Designing a minibinder against a Lentzea pyridoxamine 5'-phosphate oxidase family protein

A proline stands out on the strands that form this site, its ring offering a small, rigid, nonpolar surface. The target was a pyridoxamine 5'-phosphate oxidase family protein from Lentzea, possibly just one domain of it, and the binder had 70 residues. Nothing here was measured; every structure and outcome was computed.

The target sequence: MPLTREECLGLLRSVRVGRIIFTQHALPAVRPVPYRVDDGALIVRLPDDVPVYAAHDTVVAFEADDVSQDVACSWTVTVVGHAVEHPDPDQPGRWLLIPVEMVSGRRILEPCTYSE

The starting binder: MKSIEEKFVEQVLKTLKIAKKNWKNYSKEERNTAREALSSIIEVLEDMGVDYDFDSDPPKSSSKVFPDLN

Predicted structure:
């Protein structure tokens, strides 16, 4: 079931960890990252072993999902945006801001069953 | 001028071309990490209407996920 932009943003607010998809050392990489939603953007904390220049000023993708105990109620949301470093003076670590420039999402509640 | 989708695709395809050229020089761990990331990237590309074939140069069709590792 395709979701609207506002539905996708609402779902993104309901979980705290997603996956950033970027390039590192000329290889594609996917890393789980904690995040929050702030005014139409994602604020993502980079893992300590990822240098900020690997994702700063680049286009990245981000995915979040919730595979609940009831798989038929599960959802997935994908975001693509031009990521930039986001300094946070109150929090340790390196943070990125990913504007939600493209977002798509779906629920796995289709009539044809995705319960496995 | 380019959409965000087009920029992502260009950036990813450039990276995958380099990875394909250097694939046998990577460690086993690097290859495994790249395979996981590639699966996610293929899904994102499909959401954007791009069907990537890593075996071909230039890729335009079919759904083979990883380079031939021979």
């Amino acid at each position: 079931m395709p979701l609207t932009r506002e539905e996708c943003l609402g779902l993104l607010r309901s979980v705290r960890v997603g996956r950033i998809i970027f390039t590192q050392h000329a290889l594609p990489a996917v890393r789980p990252v904690p995040y929050r939603v702030d005014d139409g953007a994602l604020i993502v904390r980079l893992p300590d072993d990822v240098p900020v220049y690997a994702a700063h000023d680049t286009v990245v993708a981000f995915e979040a999902d919730d595979v609940s105990q009831d798989v038929a109620c599960s959802w997935t949301v994908t975001v693509v945006g031009h990521a930039v470093e986001h300094p946070d003076p109150d929090q340790p670590g390196r943070w990125l801001l990913i504007p939600v420039e493209m977002v798509s999402g779906r629920r796995i509640l289709e009539p044809c069953t995705y319960s496995e | 001028m380019k959409s965000i989708e087009e920029k992502f695709v260009e950036q990813v395809l450039k990276t995958l071309k380099i990875a394909k050229k250097n694939w046998k020089n990577y460690s086993k761990e690097e290859r495994n990490t790249a395979r996981e990331a590639l699966s996610s990237i293929i899904e994102v590309l499909e959401d954007m209407g791009v069907d990537y074939d890593f075996d071909s140069d230039p890729p335009k069709s079919s759904s083979k996920v990883f380079p031939d590792l021979n």

That proline, the target's Pro28, lay against both binder helices. From the first helix, Ile4, Phe8 and Gln11 gathered around target Val59. Along the second, Ala34 and Ala37 met the proline, while Val44 and Met48 reached toward target Val80 and its neighbours. Each candidate carried mutations in the binder and was compared with the baseline, the best design up to then.

We begin with Thr33Asp + Met48Phe, where the predicted result for binding was parity with the baseline. Position 33, in the second helix, gave up only a glancing contact with target Pro28. Phenylalanine covered target Val80 and Met102 as methionine had, one hydrophobic side chain standing in for another. Neither mutation was kept.

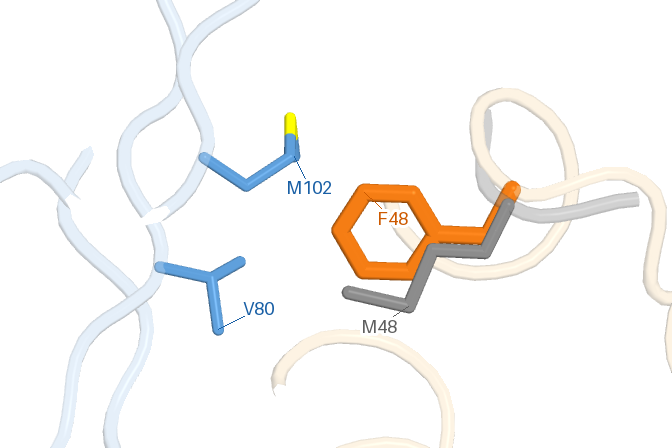
Met48Phe beside target Val80 and Met102, with the old side chain gray, the new one orange and target residues blue. Here and below, any dashes link polar atoms that lie close in one sampled model; the description keeps to bonds found in a majority of the models.

Under Glu5Lys + Asp47Ala, interaction with the target was predicted to be favoured. Lys5 lost glutamate's contact with target Met102. Asp47 had only brushed target Thr78 and Ser104, whereas alanine rested on Thr78 and made a backbone hydrogen bond to Ser104. Removing a charge may have let the second helix settle closer, though the mutations were not separated. This became the baseline.

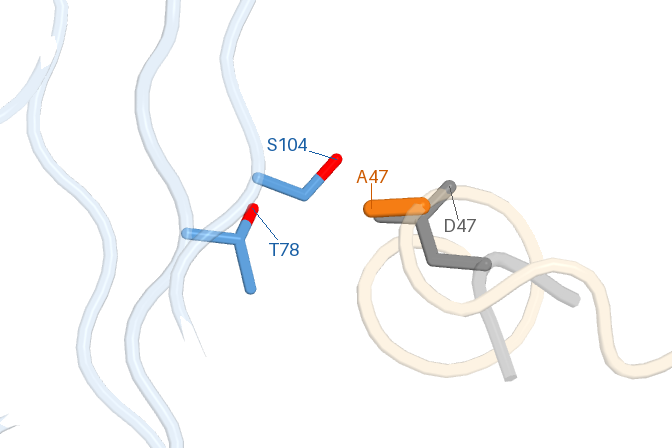
Asp47Ala with target Thr78 and Ser104.

The Ile18Met + Val44Ile + Phe66Val candidate was predicted to bind less strongly than the baseline. Met18 hardly reached target Ala26, and the shortened loop residue 66 left target Pro28. Ile44 traded target Ala61 and Thr78 for Ile21, and the binder's Ala47 lost its contacts. Even one extra carbon may have crowded position 44.

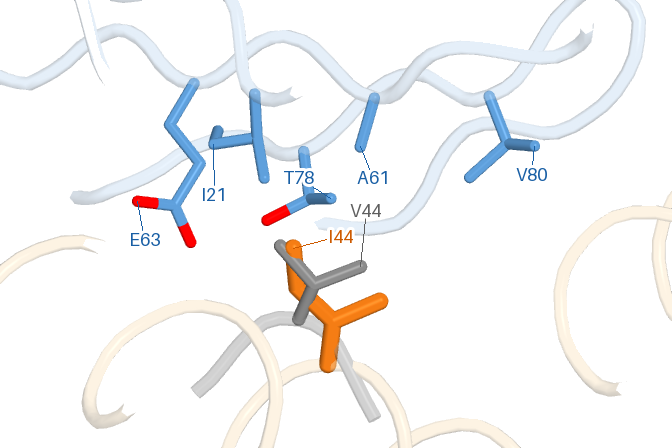
Val44Ile among target Ile21, Ala61, Glu63, Thr78 and Val80.

Following Ile4His + Val44His, the binder was expected to hold the target far less tightly. No reliable pose emerged. Ile4 had lain across target Val59, Val80, Gly81 and Glu101, and Val44 against Ala61, Glu63 and Thr78. Polar rings probably suited these close-packed places poorly.

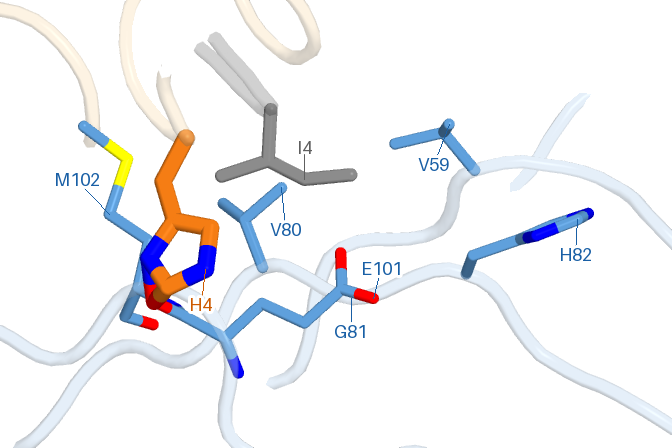
Ile4His near target Val59, Val80, Gly81, His82, Glu101 and Met102.

For Thr33Asp + Glu36Arg, the computed result was a gain in binding over the baseline. These second-helix positions only grazed target Pro28 and Val30, before and after, so their contacts did not explain it. Elsewhere, the binder's Trp23 met target Leu27, and its Tyr26 hydrogen-bonded to the backbone of target His25. Both mutations were carried forward.

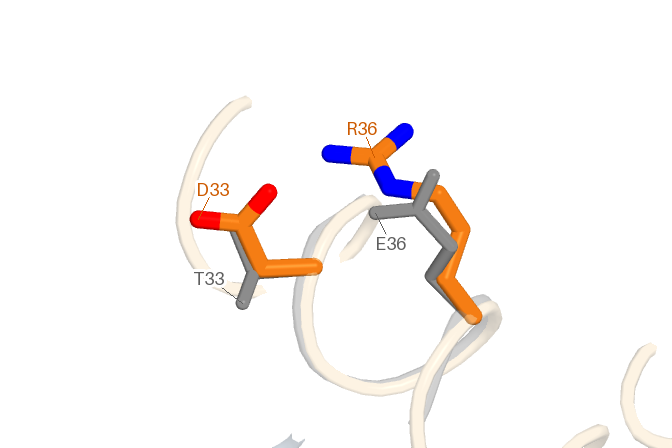
Thr33Asp + Glu36Arg, with no target residue near enough to draw.

With Gln11Asp + Val44Tyr, the modelled interaction was strongly disfavoured. The binder could not be placed with confidence. Gln11 had hydrogen-bonded to the backbone of target Val59, and aspartate is shorter and lacks the amide donor. Tyrosine, meanwhile, was probably too large for valine's place against target Ala61 and Thr78.

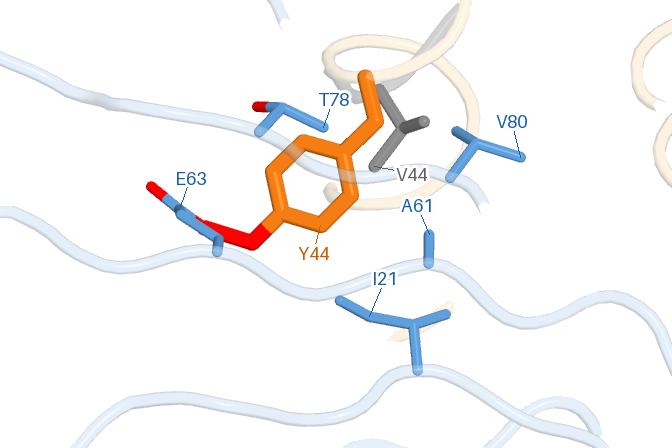
Val44Tyr with target Ile21, Ala61, Glu63, Thr78 and Val80.

The Phe8Lys + Leu38Met candidate bound far less strongly than the baseline in the prediction. Its pose was uncertain. Leu38 had made no lasting target contact, but Phe8 had covered target Val59, Val60, Ala61 and Val80. Putting a charge on that greasy patch was the likelier cause.

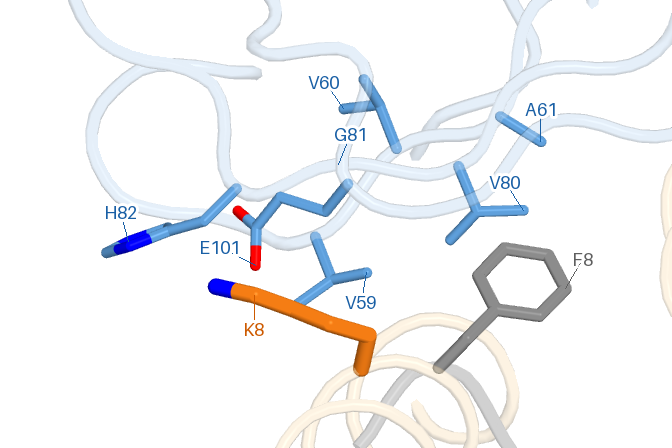
Phe8Lys, laid onto the earlier design's pose, by target Val59, Val60, Ala61, Val80, Gly81, His82 and Glu101.

After Lys7Ile + Ala34Met, predicted binding was much looser. Ile7 made fuller contact with target Val59, and Met34 kept alanine's partners, target Leu27 and Pro28. But the binder's Phe8 lost target Val80, its Thr15 lost a hydrogen bond to target Thr23, and its Leu16 left the proline. The added bulk may have wedged the first helix away.

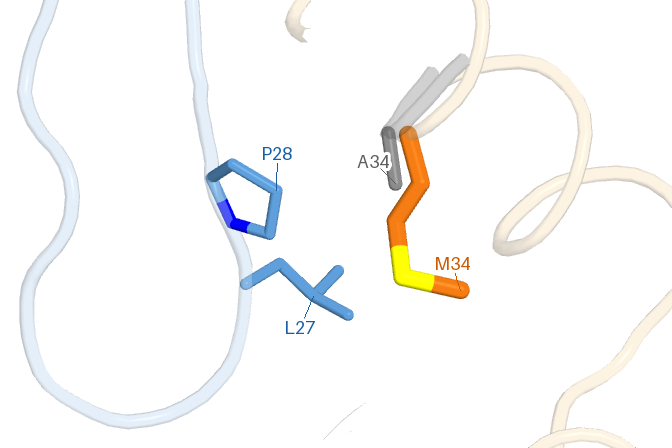
Ala34Met against target Leu27 and Pro28.

Next came Thr15Gly + Ala47Asp + Met48Phe, and the result was a loss in predicted binding. Asp47 gained a salt bridge with target Arg106 and a hydrogen bond to Thr78, but sat near the like-charged Glu63. Phe48 spread onto target Thr78, Val103 and Ser104. Glycine, however, surrendered threonine's hold on target Thr23, Leu27 and Pro28, and tends to weaken helices. Those costs may have outweighed the new contacts.

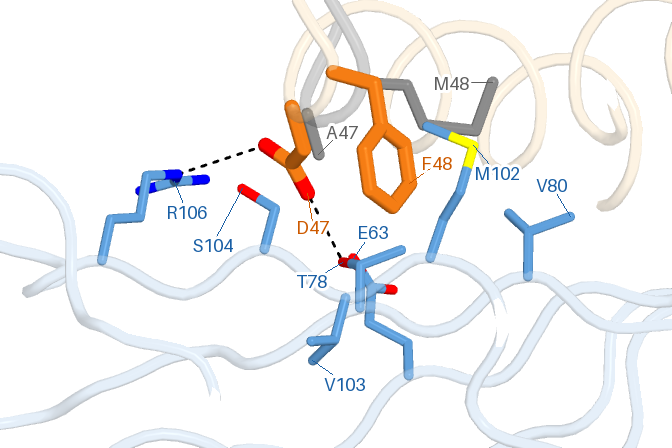
Met48Phe + Ala47Asp with target Glu63, Thr78, Val80, Met102, Val103, Ser104 and Arg106.

Under Ile4Lys + Ile41Leu, interaction was predicted to be heavily disfavoured. No trustworthy arrangement was found. Lysine put a charge where isoleucine had covered target Val59 and Val80, and leucine reshaped the side chain resting on target Ile21. As with histidine earlier, a polar residue at position 4 was a plausible culprit.

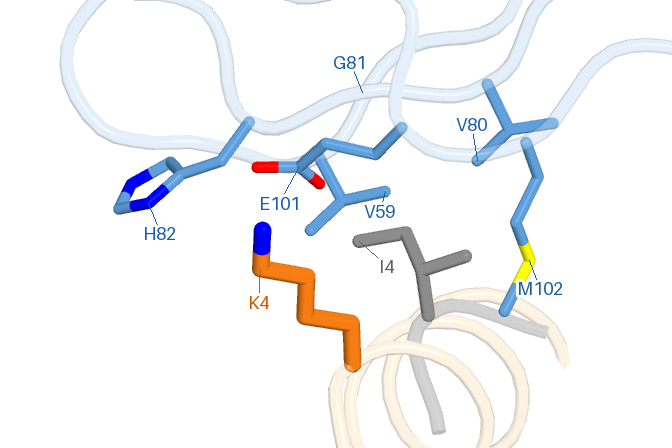
Ile4Lys by target Val59, Val80, Gly81, His82, Glu101 and Met102.

The Leu16Val + Met48Phe candidate was computed to bind more strongly than the baseline. Val16 withdrew from target Pro28, while Phe48 extended methionine's footprint on target Val80 and Met102 to Thr78, Val103 and Ser104. A flat ring seems well suited to lying across strands, but this one had appeared twice without a gain, so its effect probably depended on the accompanying mutations. This pair became the baseline.

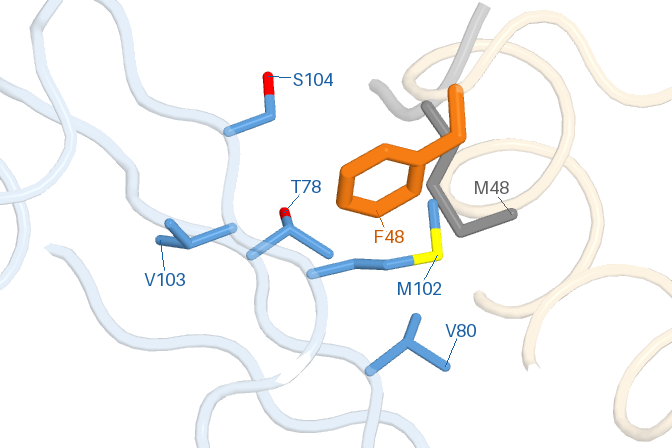
Met48Phe across target Thr78, Val80, Met102, Val103 and Ser104.

Following Lys5Asp + Tyr26Leu + Ala37Lys, the binder was predicted to grip far less tightly. It had no dependable pose. Lys5 had by then been touching target Met102, and the loop residue Tyr26 had leaned on target Leu27. Ala37 had nestled against target Pro28, Ala29 and Val30, where there was probably little room for lysine.

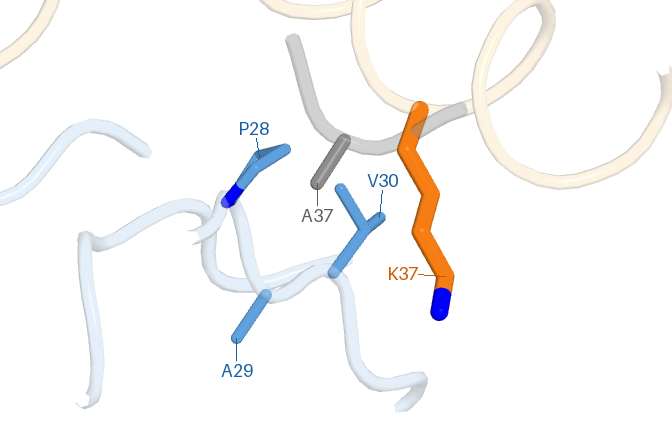
Ala37Lys facing target Pro28, Ala29 and Val30.

For Gln11Asp + Phe66Leu, the prediction was a large loss in binding. Asp11 abandoned the backbone of target Val59 and hydrogen-bonded to target Gln24 instead, while Leu66 lost target Pro28. The binder's Phe8 shifted from target Val60 toward Thr23, suggesting that the first helix had slipped without its glutamine anchor.

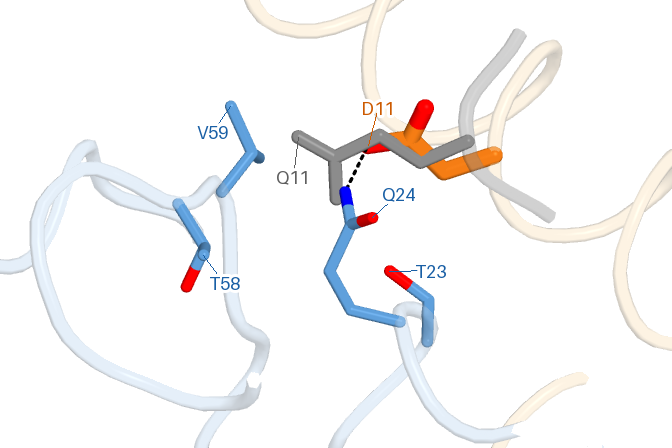
Gln11Asp with target Thr23, Gln24, Thr58 and Val59.

With Lys5Glu + Arg36Ala, the modelled interaction was essentially unaffected. Position 5 touched target Met102 with either charge, and position 36 had no steady partner in either form. Charge seemed to matter little at these edges, and the baseline stayed.

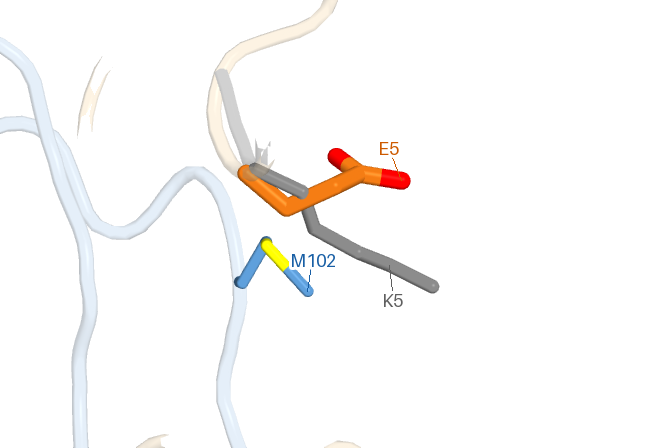
Lys5Glu next to target Met102.

The Asp55Gly + Ser56Thr candidate was predicted to bind about as strongly as the baseline. Both positions lay in a loop with no persistent target contact before or after, which probably explains the indifference. The pair was set aside.

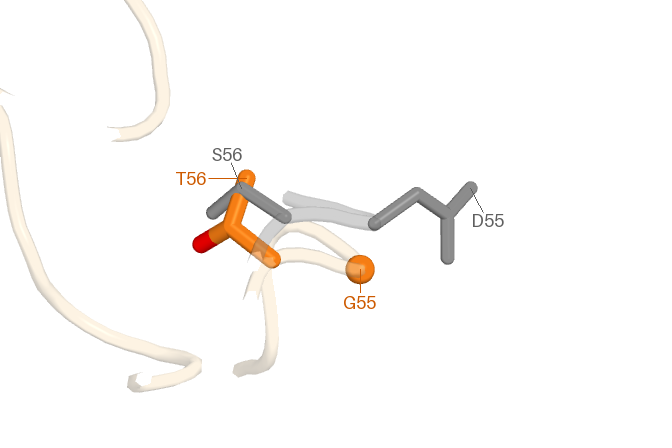
Asp55Gly + Ser56Thr, with no target residue close enough to show.

After Ala19Arg + Tyr26Gly, the expected binding was far weaker. The complex could not be modelled confidently. Ala19, in the first helix, had skimmed target Ala26 and Leu27, and arginine may have crowded them. Glycine removed the binder's tyrosine ring from target Leu27.

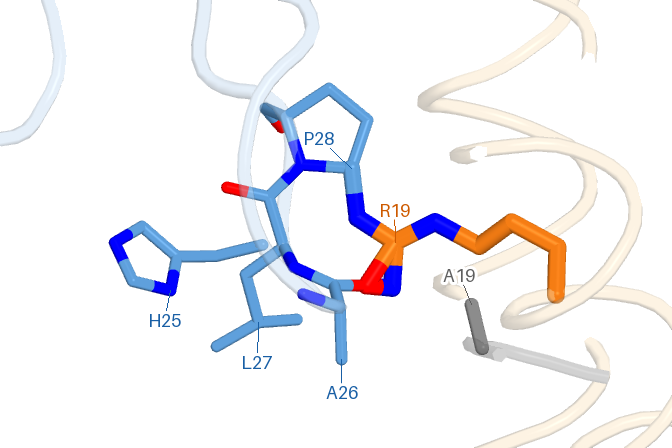
Ala19Arg near target His25, Ala26, Leu27 and Pro28.

For Ile4Leu + Ala34Lys + Glu43Ala, the computed result was a loss in binding. Leu4 kept most of isoleucine's contacts, and Ala43 removed a like charge near target Glu63. But Lys34 exchanged packing on target Leu27 and Pro28 for a hydrogen bond to the target's Ala26 backbone, and the binder's Tyr26 and Phe66 lost their contacts too. As with methionine, a long side chain at 34 may have displaced its neighbours.

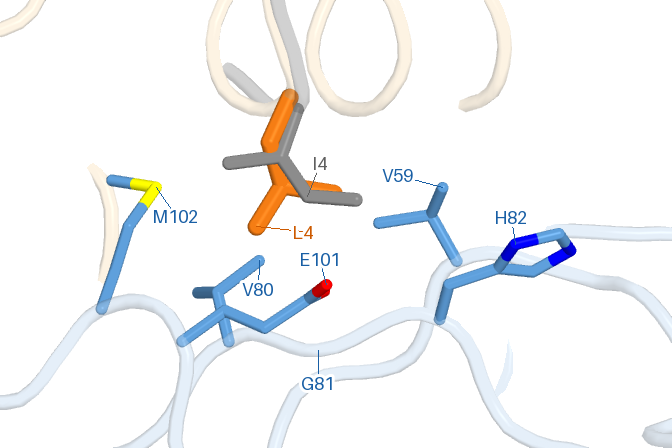
Ile4Leu with target Val59, Val80, Gly81, His82, Glu101 and Met102.

Under Val9Leu + Ser40Ala + Ser56Thr, interaction was predicted to be favoured. Positions 9 and 56 stayed clear of the target, and Ala40 lay on target Ile21 as serine had. The contacts offered little explanation, though alanine suits a nonpolar neighbour, and both alanine and leucine may have steadied their helices. All three were carried forward.

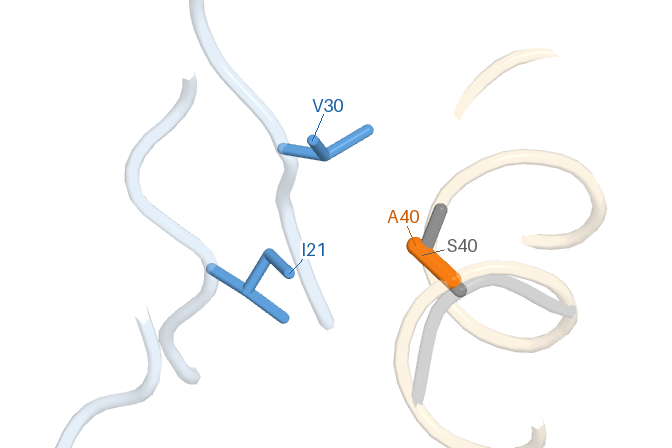
Ser40Ala beside target Ile21 and Val30.

The Lys5Ser + Arg36Thr candidate was expected to bind about as strongly as the baseline. Serine still touched target Met102, and threonine skimmed target Val30 as arginine had. Long, charged side chains seemed dispensable here, and the baseline stood.

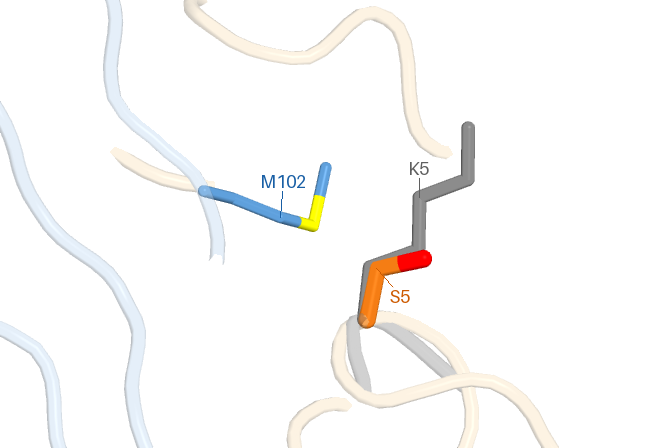
Lys5Ser alongside target Met102.

The best design overall therefore carried Glu5Lys + Val9Leu + Leu16Val + Thr33Asp + Glu36Arg + Ser40Ala + Asp47Ala + Met48Phe + Ser56Thr. It was predicted to bind far better than the start, with a confidently modelled interface.

The final sequence: MKSIKEKFLEQVLKTVKIAKKNWKNYSKEERNDARRALSAIIEVLEAFGVDYDFDTDPPKSSSKVFPDLN

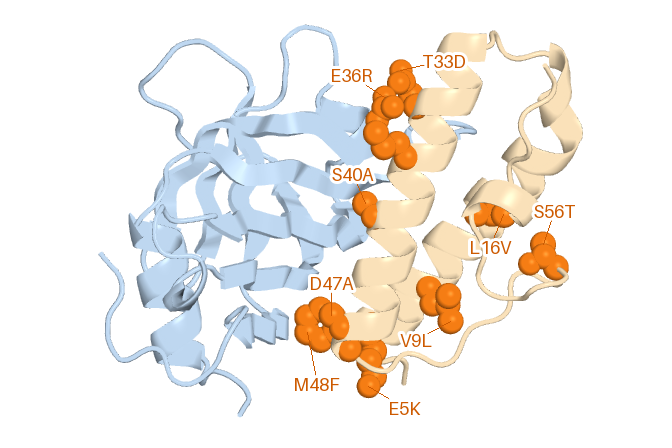
The whole final complex, target pale blue and binder pale orange, with side chains that differ from the start as orange spheres.

So what did this target want? Because mutations came in groups, preferences at single positions remain inferences. In the binder's first helix, the predictions favoured hydrophobic Ile4 and Phe8 around target Val59, glutamine at 11 to reach that residue's backbone, and threonine at 15 against target Thr23, Leu27 and Pro28. In the second, they favoured alanine at 34 and 37 by the proline, Ala40 and Ile41 on target Ile21, compact valine at 44, and alanine at 47 beside a broad hydrophobic residue at 48. The loop aromatics Tyr26 and Phe66 appeared worth keeping on target Leu27 and Pro28, while positions 5, 36, 55 and 56 seemed more forgiving.

The predictions argued against polar or charged residues at 4 and 8, aspartate at 11, and extra bulk at 34, 37 or 44. Overall, they favoured small side chains where the helices lay close to the strands, with larger nonpolar ones where there was surface to cover.